# Mutating a Nanobody Against a DUF1493 Family Protein

The target is a DUF1493 family protein from Nevskiaceae.

Target sequence, numbered from its first residue: MLKELKDSALSLAFKAFLNEKFKDYGEVLDCEFDTTANRLSLHALLRGESAPVSAAVERYKIKRDVAGAYIVLHELSSSREWLTRLLNALFAGKRYAVPAAVGALL

Starting nanobody, also numbered sequentially: DVQLVESGGGVVQPGGSLRLSCVASGYTVSSGRMGWYRQAPGKEREKVAHILPDGFTTYADSAKGRFTISRDESKNTVYLQMNSLRPEDTAAYYCRAKGIYSTIAYWGQGTLVTVSS

A model of the two together, with the target as the first chain:
Amino acid sequence: MLKELKDSALSLAFKAFLNEKFKDYGEVLDCEFDTTANRLSLHALLRGESAPVSAAVERYKIKRDVAGAYIVLHELSSSREWLTRLLNALFAGKRYAVPAAVGALL
Amino acid sequence: DVQLVESGGGVVQPGGSLRLSCVASGYTVSSGRMGWYRQAPGKEREKVAHILPDGFTTYADSAKGRFTISRDESKNTVYLQMNSLRPEDTAAYYCRAKGIYSTIAYWGQGTLVTVSS
Repeated sequence: MLKELKDSALSLAFKAFLNEKFKDYGEVLDCEFDTTANRLSLHALLRGESAPVSAAVERYKIKRDVAGAYIVLHELSSSREWLTRLLNALFAGKRYAVPAAVGALL
Repeated sequence: DVQLVESGGGVVQPGGSLRLSCVASGYTVSSGRMGWYRQAPGKEREKVAHILPDGFTTYADSAKGRFTISRDESKNTVYLQMNSLRPEDTAAYYCRAKGIYSTIAYWGQGTLVTVSS
């Protein structure tokens, strides 16, 4: 129960963050973390598309330094083969700063 | 009112199979995130599998290769096919629905799965 509340709060915060940061590219409709398995999944409507797509980070790591918290994405998947290849090419292995509110829940 | 009714639980020997069903009313199973969760005694409830509106599925590591989530839109039902069951799969299994654009999740009352010889 406490883990589920934390995962729900984290999911809401990260959804809001992605929607603010990437608003010109689309809208995240649904986002859910699993902080025990270090996974997340999302469902998004990309700008110019008529149907939403789904994607997941199959594994992530959290790193922290004096500047803040970072998420490192190790493997991504999605409901479309080309998108899976693109997501991995663009994001896999790279680290991204997360907002303090999100970092505090991770 | 959204209602989720699970069925298909029972007692099975290791290596056996069960299929769980979750019949939804007041909610279309393809309109949001549907999932199966489980809770063993003394443990936190954990995700087992999800299916998203476009049919995309995700699984916990413990379920990959053994469990399959699916849905039948004509019966407004979500399934969990569980194969190669092990004693550590013993738990109460819960169906969960969460709509797109919603922060509210709906839960079934659960169905008990016991894997023992």

No binder described here has been made or tested; the structures and the effects on binding are all computed.

## 1. Phe56Gln/Ile100Val

This variant changes Phe56 in CDR2 to glutamine and Ile100 in CDR3 to valine. It comes out far behind the template, here the starting nanobody, in the prediction, so the template stands. There, Phe56 lies against target residues Ser54, Ala55, Ala56 and Ser77 to Ser79, while Ile100 covers target Leu29 and Asp30. The variant's interface cannot be placed with confidence. One likely factor is that glutamine lacks phenylalanine's broad aromatic surface.

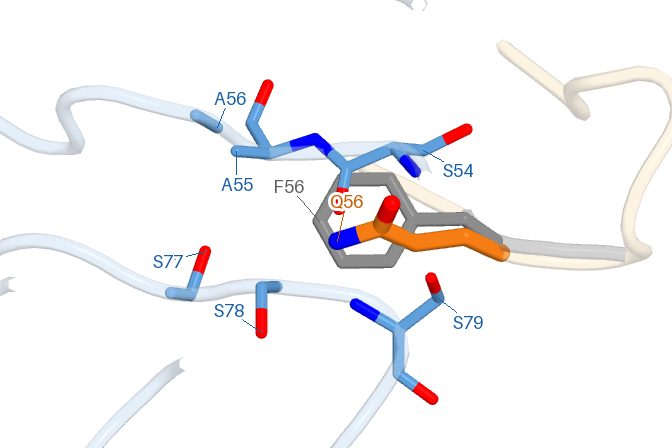
Close-up of Phe56Gln, laid onto the earlier design's pose, with the old side chain in gray, the new one in orange and target residues Ser54, Ala55, Ala56 and Ser77 to Ser79 in blue. Dashes in these pictures mark polar contacts in a single prediction; only those that persist from model to model count as bonds in the text.

## 2. Arg33Lys/Leu52Ile

Here Arg33 in CDR1 becomes lysine and Leu52 in CDR2 becomes isoleucine. The variant underperforms the template in silico by a wide margin, and neither mutation is kept. In the template, Arg33 forms salt bridges with target Asp30 and Glu32, and its side chain hydrogen-bonds to both the backbone and the side chain of target Ser41. Leu52 rests on target His43 and Ser54. No reliable arrangement emerges for the replacements. Lysine keeps the positive charge but has fewer hydrogen-bonding groups, which may be part of the problem.

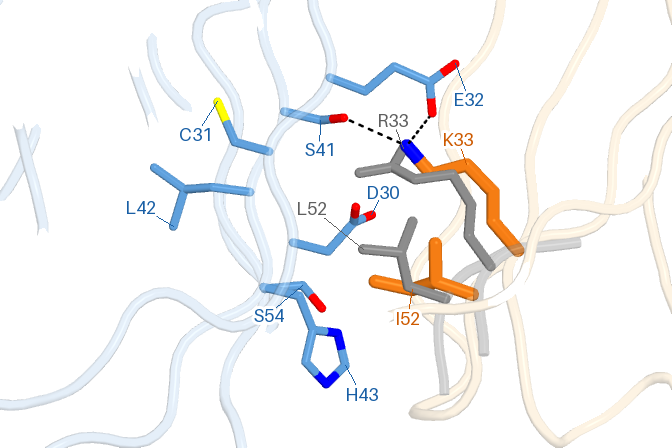
Close-up of Arg33Lys and Leu52Ile near target residues Asp30, Glu32, Ser41 and His43.

## 3. Arg33Gln/Asp54Glu

Arg33 now becomes glutamine, and Asp54 in CDR2 becomes glutamate. Again the variant falls far behind in the prediction, leaving the template unchanged. Template Asp54 touches target His43 and hydrogen-bonds through its side chain to target Ser54, backbone included, and to target Ser79. The model gives no trustworthy view of what replaces these contacts. Neutral glutamine cannot form Arg33's salt bridges with target Asp30 and Glu32, a plausible contributor to the result.

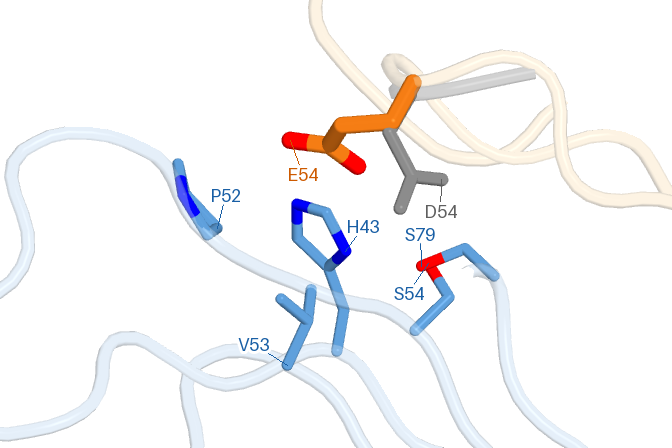
Close-up of Asp54Glu, laid onto the earlier design's pose, near target residues His43, Ser54 and Ser79.

## 4. His50Asn/Asp54His/Arg96Thr

Three mutations come together: His50Asn and Asp54His in CDR2, and Arg96Thr in CDR3. The variant is strongly outperformed by the template in silico, and the template carries on. His50 has only a marginal contact with target Glu32, whereas Arg96 forms a salt bridge with that same residue. Asp54 holds target Ser54 and Ser79. The variant's own contacts remain unresolved. Uncharged threonine cannot replace Arg96's salt bridge, which may account for some of the loss.

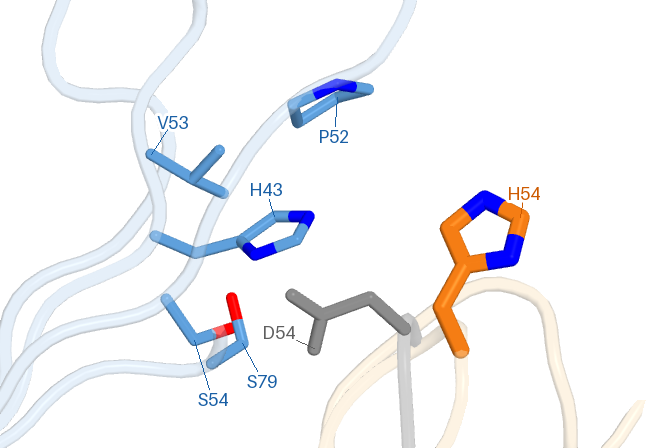
Close-up of Asp54His, laid onto the earlier design's pose, near target residues His43, Ser54 and Ser79.

## 5. Leu52Tyr/Phe56Leu/Arg96Ile

This variant combines Leu52Tyr and Phe56Leu in CDR2 with Arg96Ile in CDR3. It comes out far behind in the prediction, and none of the three mutations is carried forward. The template places Leu52 on target His43 and Ser54, Phe56 across the Ser54 to Ala56 and Ser77 to Ser79 surface, and Arg96 in a salt bridge with target Glu32. The new positions are too uncertain to interpret. Isoleucine has no charge to offer Glu32, which probably hurts.

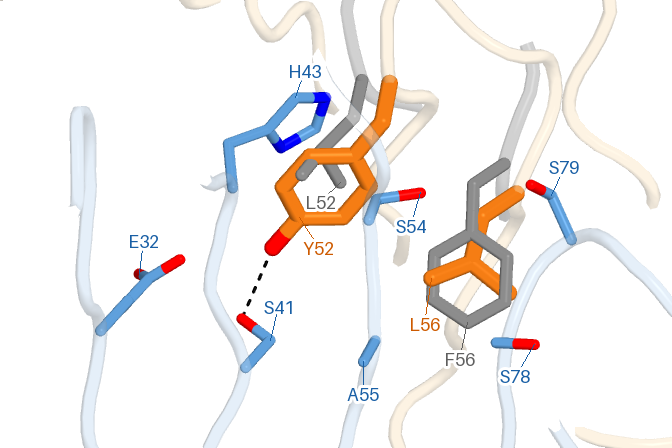
Close-up of Leu52Tyr and Phe56Leu near target residues Ser41, His43, Ser54 and Ala55.

## 6. Asp54Arg/Phe56Leu

Two neighboring CDR2 positions change: Asp54 to arginine and Phe56 to leucine. The variant underperforms heavily in silico, so both original residues stay in the template. Asp54 supplies the hydrogen bonds to target Ser54 and Ser79, and Phe56 packs beside them, reaching target Ala55 and Ala56. The modelled variant does not settle into a dependable interface. Leucine is still hydrophobic, but it lacks the aromatic ring, and this may weaken the fit.

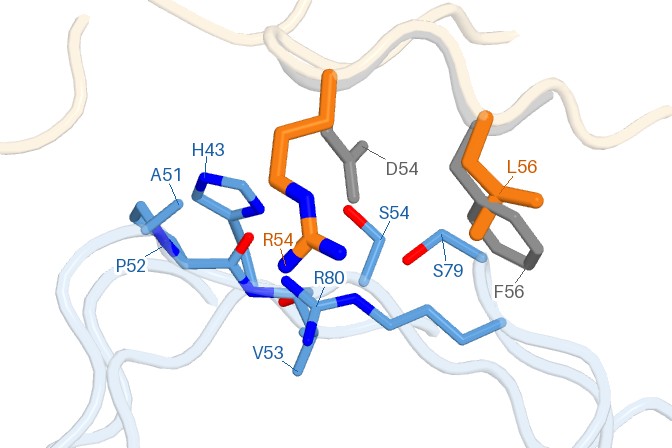
Close-up of Asp54Arg and Phe56Leu, laid onto the earlier design's pose, near target residues His43, Ser54, Ser79 and Arg80.

## 7. Tyr59Trp/Lys98Asn

Tyr59 in CDR2 becomes tryptophan, and Lys98 in CDR3 becomes asparagine. In the prediction this variant lands far behind the template, which is retained. Tyr59 contacts target Arg39 through a hydrogen bond from its backbone, not its side chain. Lys98 forms a salt bridge with target Asp30 and lies against target Glu32. How the variant meets the target is unclear. Asparagine is polar but neutral, so losing the charge attraction to Asp30 is a reasonable partial explanation.

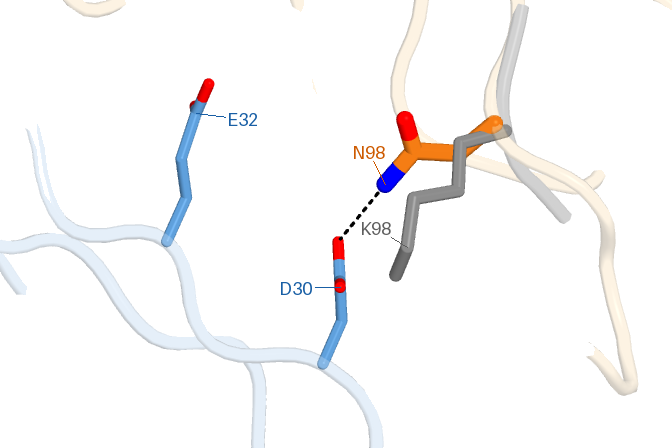
Close-up of Lys98Asn near target residues Asp30 and Glu32.

## 8. Ser31Thr/Lys98Arg/Tyr101Arg

This variant joins Ser31Thr in CDR1 to Lys98Arg and Tyr101Arg in CDR3. It comes out far ahead of the template in the prediction and becomes the new template, with all three mutations carried forward. Residue 31 has no steady target contact before or after. Arg98 forms salt bridges with both target Asp30 and Glu32, where Lys98 paired only with Asp30. Arg101 gives up Tyr101's packing on target Leu29 for a salt bridge with target Glu27. Elsewhere, Leu52 loses its contact with target Ser54. Added positive charge facing acidic residues may explain the gain, though the mutations are not separated.

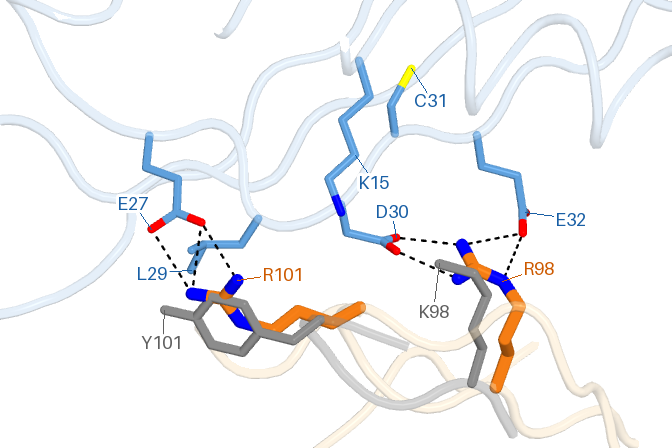
Close-up of Lys98Arg and Tyr101Arg near target residues Glu27, Leu29, Asp30 and Glu32.

## 9. Asp54Glu/Tyr59Leu/Arg101Lys

The mutations are Asp54Glu and Tyr59Leu in CDR2, and Arg101Lys in CDR3. Against the new template, the variant underperforms by a large margin in silico and is not adopted. Leu59 keeps the backbone hydrogen bond to target Arg39, and Lys101 keeps the salt bridge with target Glu27 while also touching Leu29. Glu54, however, hydrogen-bonds to target His43 and touches Pro52, losing the bonds to target Ser54 and Ser79. Leu52 and Pro53 lose contact with His43, and Phe56 with Ala55. Glutamate's extra length may suit the serines poorly.

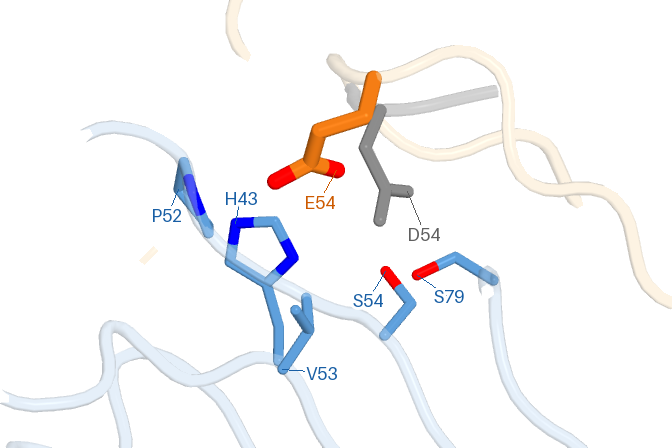
Close-up of Asp54Glu near target residues His43, Pro52, Ser54 and Ser79.

## 10. Arg33Leu/Ile100Tyr

Arg33 in CDR1 becomes leucine, and Ile100 in CDR3 becomes tyrosine. The variant trails far behind in the prediction, and the template remains as it was. Its Arg33 pairs with target Asp30 and Glu32 and hydrogen-bonds to the Ser41 side chain, while Ile100 rests on target Leu29, Asp30 and His43. Neither replacement can be located confidently. Leucine cannot pair with the two acidic residues, which likely contributes.

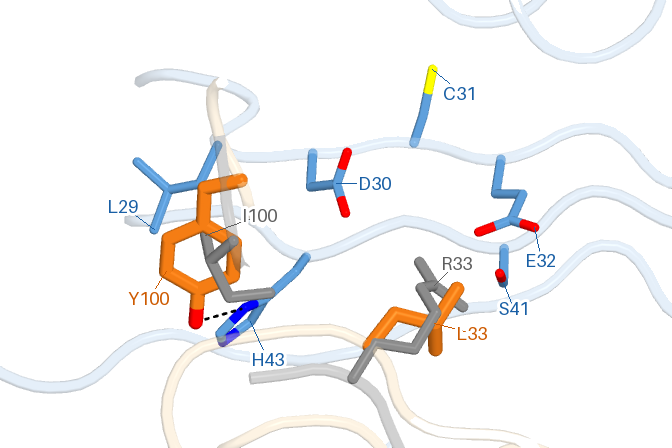
Close-up of Arg33Leu and Ile100Tyr near target residues Leu29, Asp30, Glu32 and Ser41.

## 11. Leu52Ala/Asp54Tyr

Both mutations fall in CDR2: Leu52 becomes alanine, and Asp54 becomes tyrosine. The template greatly outperforms this variant in silico and keeps its place. There, Leu52 packs on target His43, which Asp54 also touches while hydrogen-bonding to target Ser54 and Ser79. The prediction offers no firm interface for the variant. Tyrosine is neither small nor acidic, so it may be a poor stand-in for aspartate here.

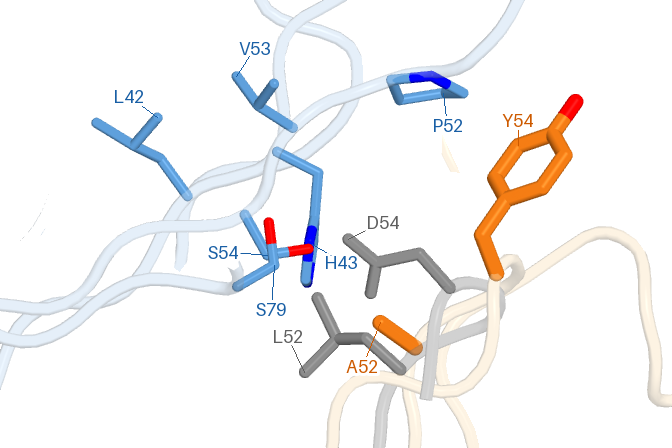
Close-up of Leu52Ala and Asp54Tyr near target residues His43, Ser54 and Ser79.

## 12. Asp54Tyr/Phe56Ile/Thr103Ser

This variant carries Asp54Tyr and Phe56Ile in CDR2, plus Thr103Ser in CDR3. It comes out far behind in the prediction, and the template is unchanged. Besides the contacts of Asp54 and Phe56, the template has Thr103 against target Leu12, on a helix. The variant's binding arrangement stays indeterminate. Isoleucine is hydrophobic but not aromatic, so poorer coverage of Phe56's surface is one possible cause.

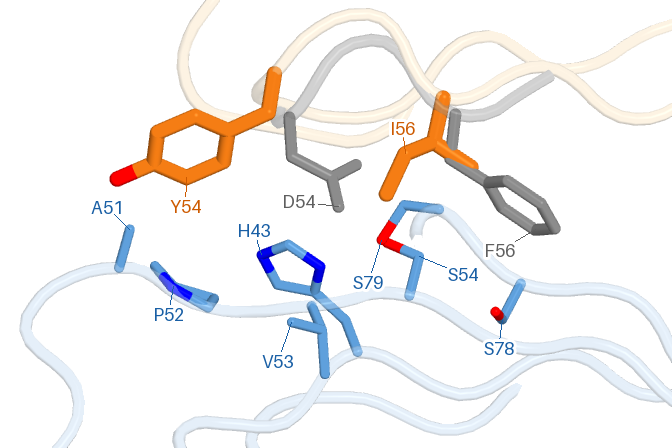
Close-up of Asp54Tyr and Phe56Ile, laid onto the earlier design's pose, near target residues His43, Ser54, Ser78 and Ser79.

## 13. Pro53Ser/Tyr59Asp

Pro53 becomes serine and Tyr59 becomes aspartate, both in CDR2. The variant is far behind the template in silico, and neither mutation is kept. Pro53 packs on target His43, and Tyr59's backbone hydrogen-bonds to target Arg39. No well-defined pose shows what the new residues do. The contacts do not explain the size of the loss: an acidic residue near Arg39 could even look favorable on charge alone.

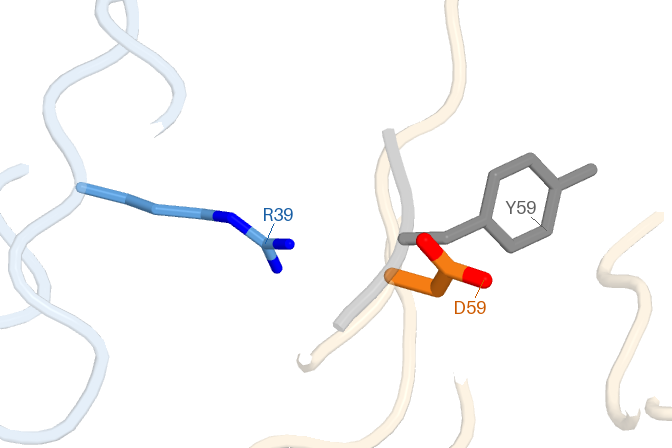
Close-up of Tyr59Asp near target residue Arg39.

## 14. Arg33Leu/Leu52Tyr/Pro53Ile

Arg33Leu in CDR1 is combined with Leu52Tyr and Pro53Ile in CDR2. The variant comes out behind in the prediction, by a clear but not extreme margin, and the template holds. Tyr52 reaches target Ser41 and Ser54 as well as His43, and Ile53 adds a backbone hydrogen bond to His43. Leu33, though, makes only slight contacts where Arg33 formed salt bridges and hydrogen bonds. Binder Lys47 also loses its salt bridge with target Glu32 and sits near Arg39, a like charge. The added packing may not compensate for the lost charge pairing.

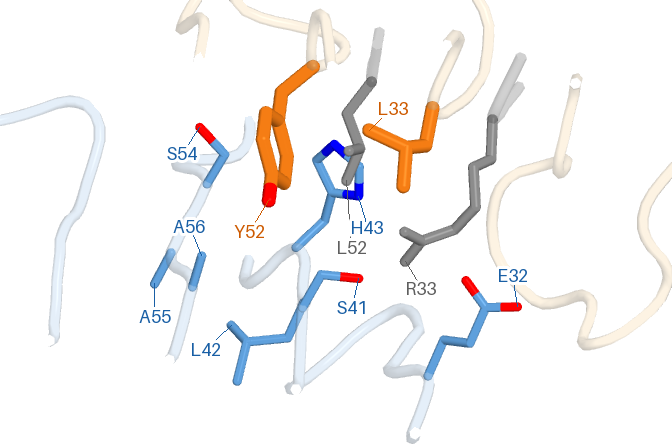
Close-up of Arg33Leu and Leu52Tyr near target residues Glu32, Ser41, His43 and Ser54.

## 15. Arg98Lys/Gly99Pro

Two adjacent CDR3 residues change: Arg98 to lysine and Gly99 to proline. This variant outperforms the template in silico by a clear margin and replaces it, so both mutations are carried forward. Lys98 keeps the salt bridges with target Asp30 and Glu32 and also lies against Glu32. Gly99's faint contact with Asp30 disappears. Arg33 gains a side-chain hydrogen bond to the backbone of target Ser41, but Lys47 loses its salt bridge with Glu32, and Ile100 leaves Asp30 and His43. With gains and losses mixed, the contacts do not clearly explain the improvement.

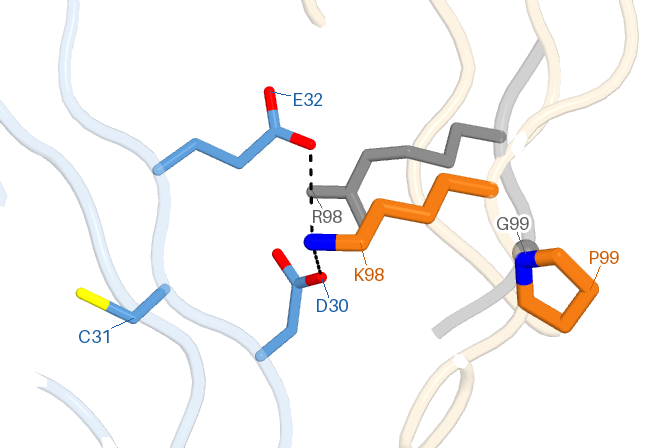
Close-up of Arg98Lys and Gly99Pro near target residues Asp30 and Glu32.

## 16. Arg33Pro/Tyr59Leu

Arg33 in CDR1 becomes proline, and Tyr59 in CDR2 becomes leucine. Measured against the updated template, the variant is far behind in the prediction and is set aside. Arg33 now forms a salt bridge with target Asp30, packs on Glu32 and hydrogen-bonds to Ser41. The variant yields no settled interface. Proline has neither the charge nor the polar side chain needed to replace those contacts, a likely contributor.

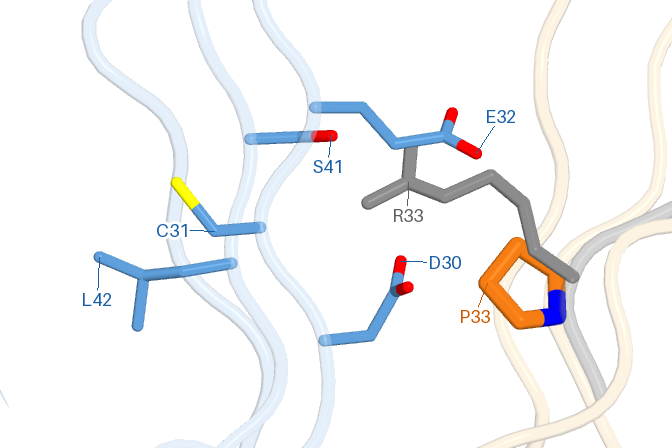
Close-up of Arg33Pro near target residues Asp30, Glu32 and Ser41.

## 17. Asp54Gln/Arg96Asn

Asp54 in CDR2 becomes glutamine, and Arg96 in CDR3 becomes asparagine. The variant underperforms in silico by a wide margin, and the template continues. Asp54 hydrogen-bonds to target Ser54 and Ser79, while Arg96 forms a salt bridge with target Glu32. The replacement contacts cannot be read reliably. Asparagine is polar but uncharged, so the missing attraction to Glu32 may matter.

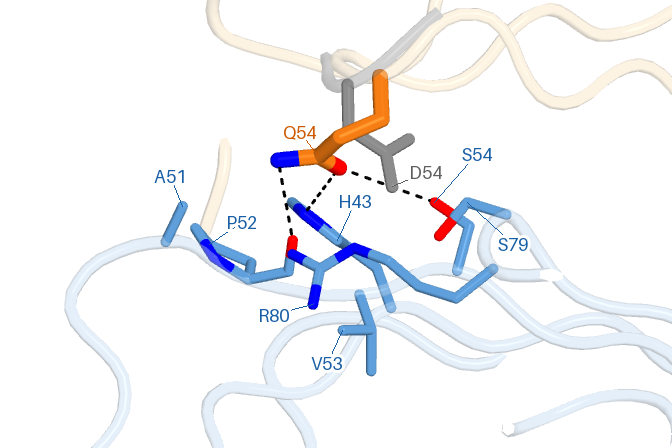
Close-up of Asp54Gln near target residues His43, Ser54, Ser79 and Arg80.

## 18. Leu52Val/Asp54Glu/Phe56Glu

Three CDR2 residues change at once: Leu52 to valine, Asp54 to glutamate and Phe56 to glutamate. The result is far behind the template in the prediction, and nothing is carried forward. In the template, Leu52 and Asp54 meet target His43, and Phe56 spans target Ser54 to Ala56 and Ser77 to Ser79. The variant's interface is left undefined. At position 56, a charged, non-aromatic side chain probably suits the alanine-containing surface poorly.

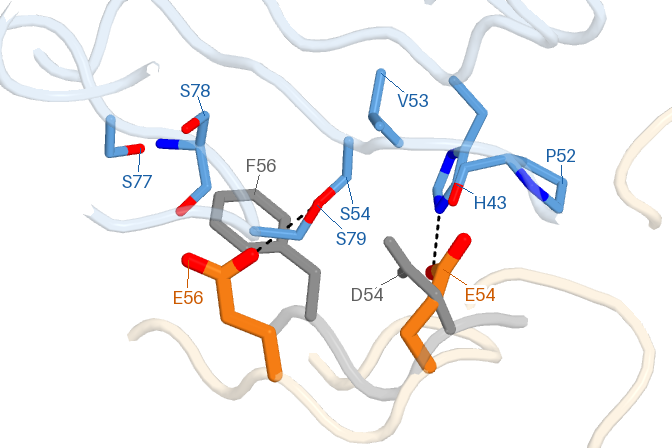
Close-up of Asp54Glu and Phe56Glu near target residues His43, Ser54 and Ser77 to Ser79.

## 19. Leu52Trp/Arg101Glu

Leu52 in CDR2 becomes tryptophan, and Arg101 in CDR3 becomes glutamate. The variant comes out far behind in silico, and the template stays in place. Trp52 touches target Ser41, His43 and Ser54, more than Leu52 did. Glu101 keeps its backbone hydrogen bond and packing with target Leu29, but its side chain now sits near target Glu27. Arg33 loses its hydrogen bonds to Ser41, and Arg45 its salt bridge with target Glu4. Replacing attraction with repulsion at Glu27 is a likely factor.

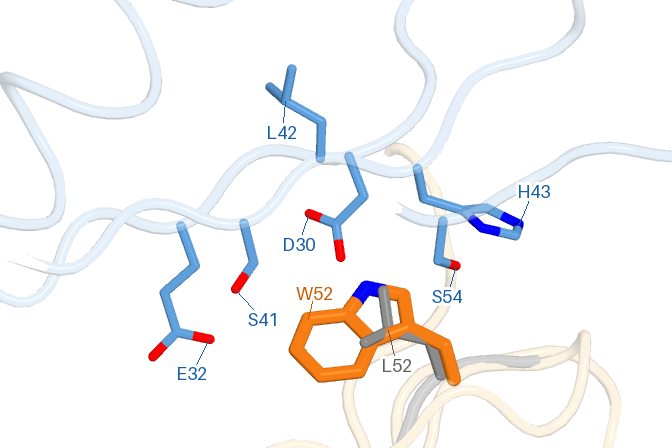
Close-up of Leu52Trp near target residues Ser41, His43 and Ser54.

## The best design

Variant 15 is the best design overall, predicted to be far ahead of the starting nanobody, with a confidently modelled interface. It differs from the start by Ser31Thr, Gly99Pro and Tyr101Arg; position 98 is lysine again.

Final sequence: DVQLVESGGGVVQPGGSLRLSCVASGYTVSTGRMGWYRQAPGKEREKVAHILPDGFTTYADSAKGRFTISRDESKNTVYLQMNSLRPEDTAAYYCRAKPIRSTIAYWGQGTLVTVSS

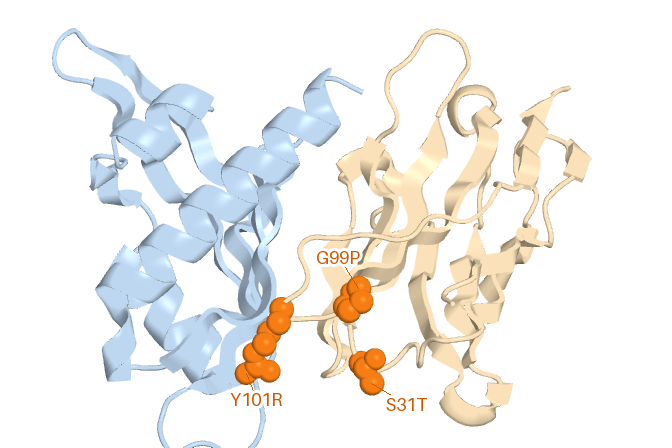
The whole final complex, with the target in pale blue, the binder in pale orange and the side chains that differ from the start as orange spheres.

## What this target wants from a binder

The predictions favor basic side chains facing the target's acidic residues, Glu27, Asp30 and Glu32. Binder positions 33, 96, 98 and 101 supply them. Arginine is the best-supported choice at 33, where lysine, glutamine, leucine and proline all appear in losing variants, and at 96, where only neutral replacements were tried. Position 98 accepts lysine or arginine in successful designs. At 101, arginine belongs to the best design and glutamate looks unwise; lysine keeps the salt bridge, but its variant also changes two other residues.

CDR2 needs more specific shapes. Aspartate at 54 suits target Ser54 and Ser79, and even glutamate appears only in losing variants. Phenylalanine at 56 suits the surface formed by Ser54 to Ala56 and Ser77 to Ser79; smaller hydrophobic, polar and acidic replacements all accompany losses. Leucine at 52 and proline at 53 cover His43, and larger residues at 52 do not help despite touching more of the target.

Evidence is thinner elsewhere. Tyr59 contacts Arg39 through its backbone, so the role of its side chain is unclear. Ile100 and Thr103 are best left alone for now, while Thr31 and Pro99 belong to the best design without steady contacts to explain them. Every variant combines mutations, so these are preferences, not isolated effects. The predictions favor keeping the basic cluster, Asp54 and Phe56, and avoiding neutral or acidic substitutions opposite the acidic residues.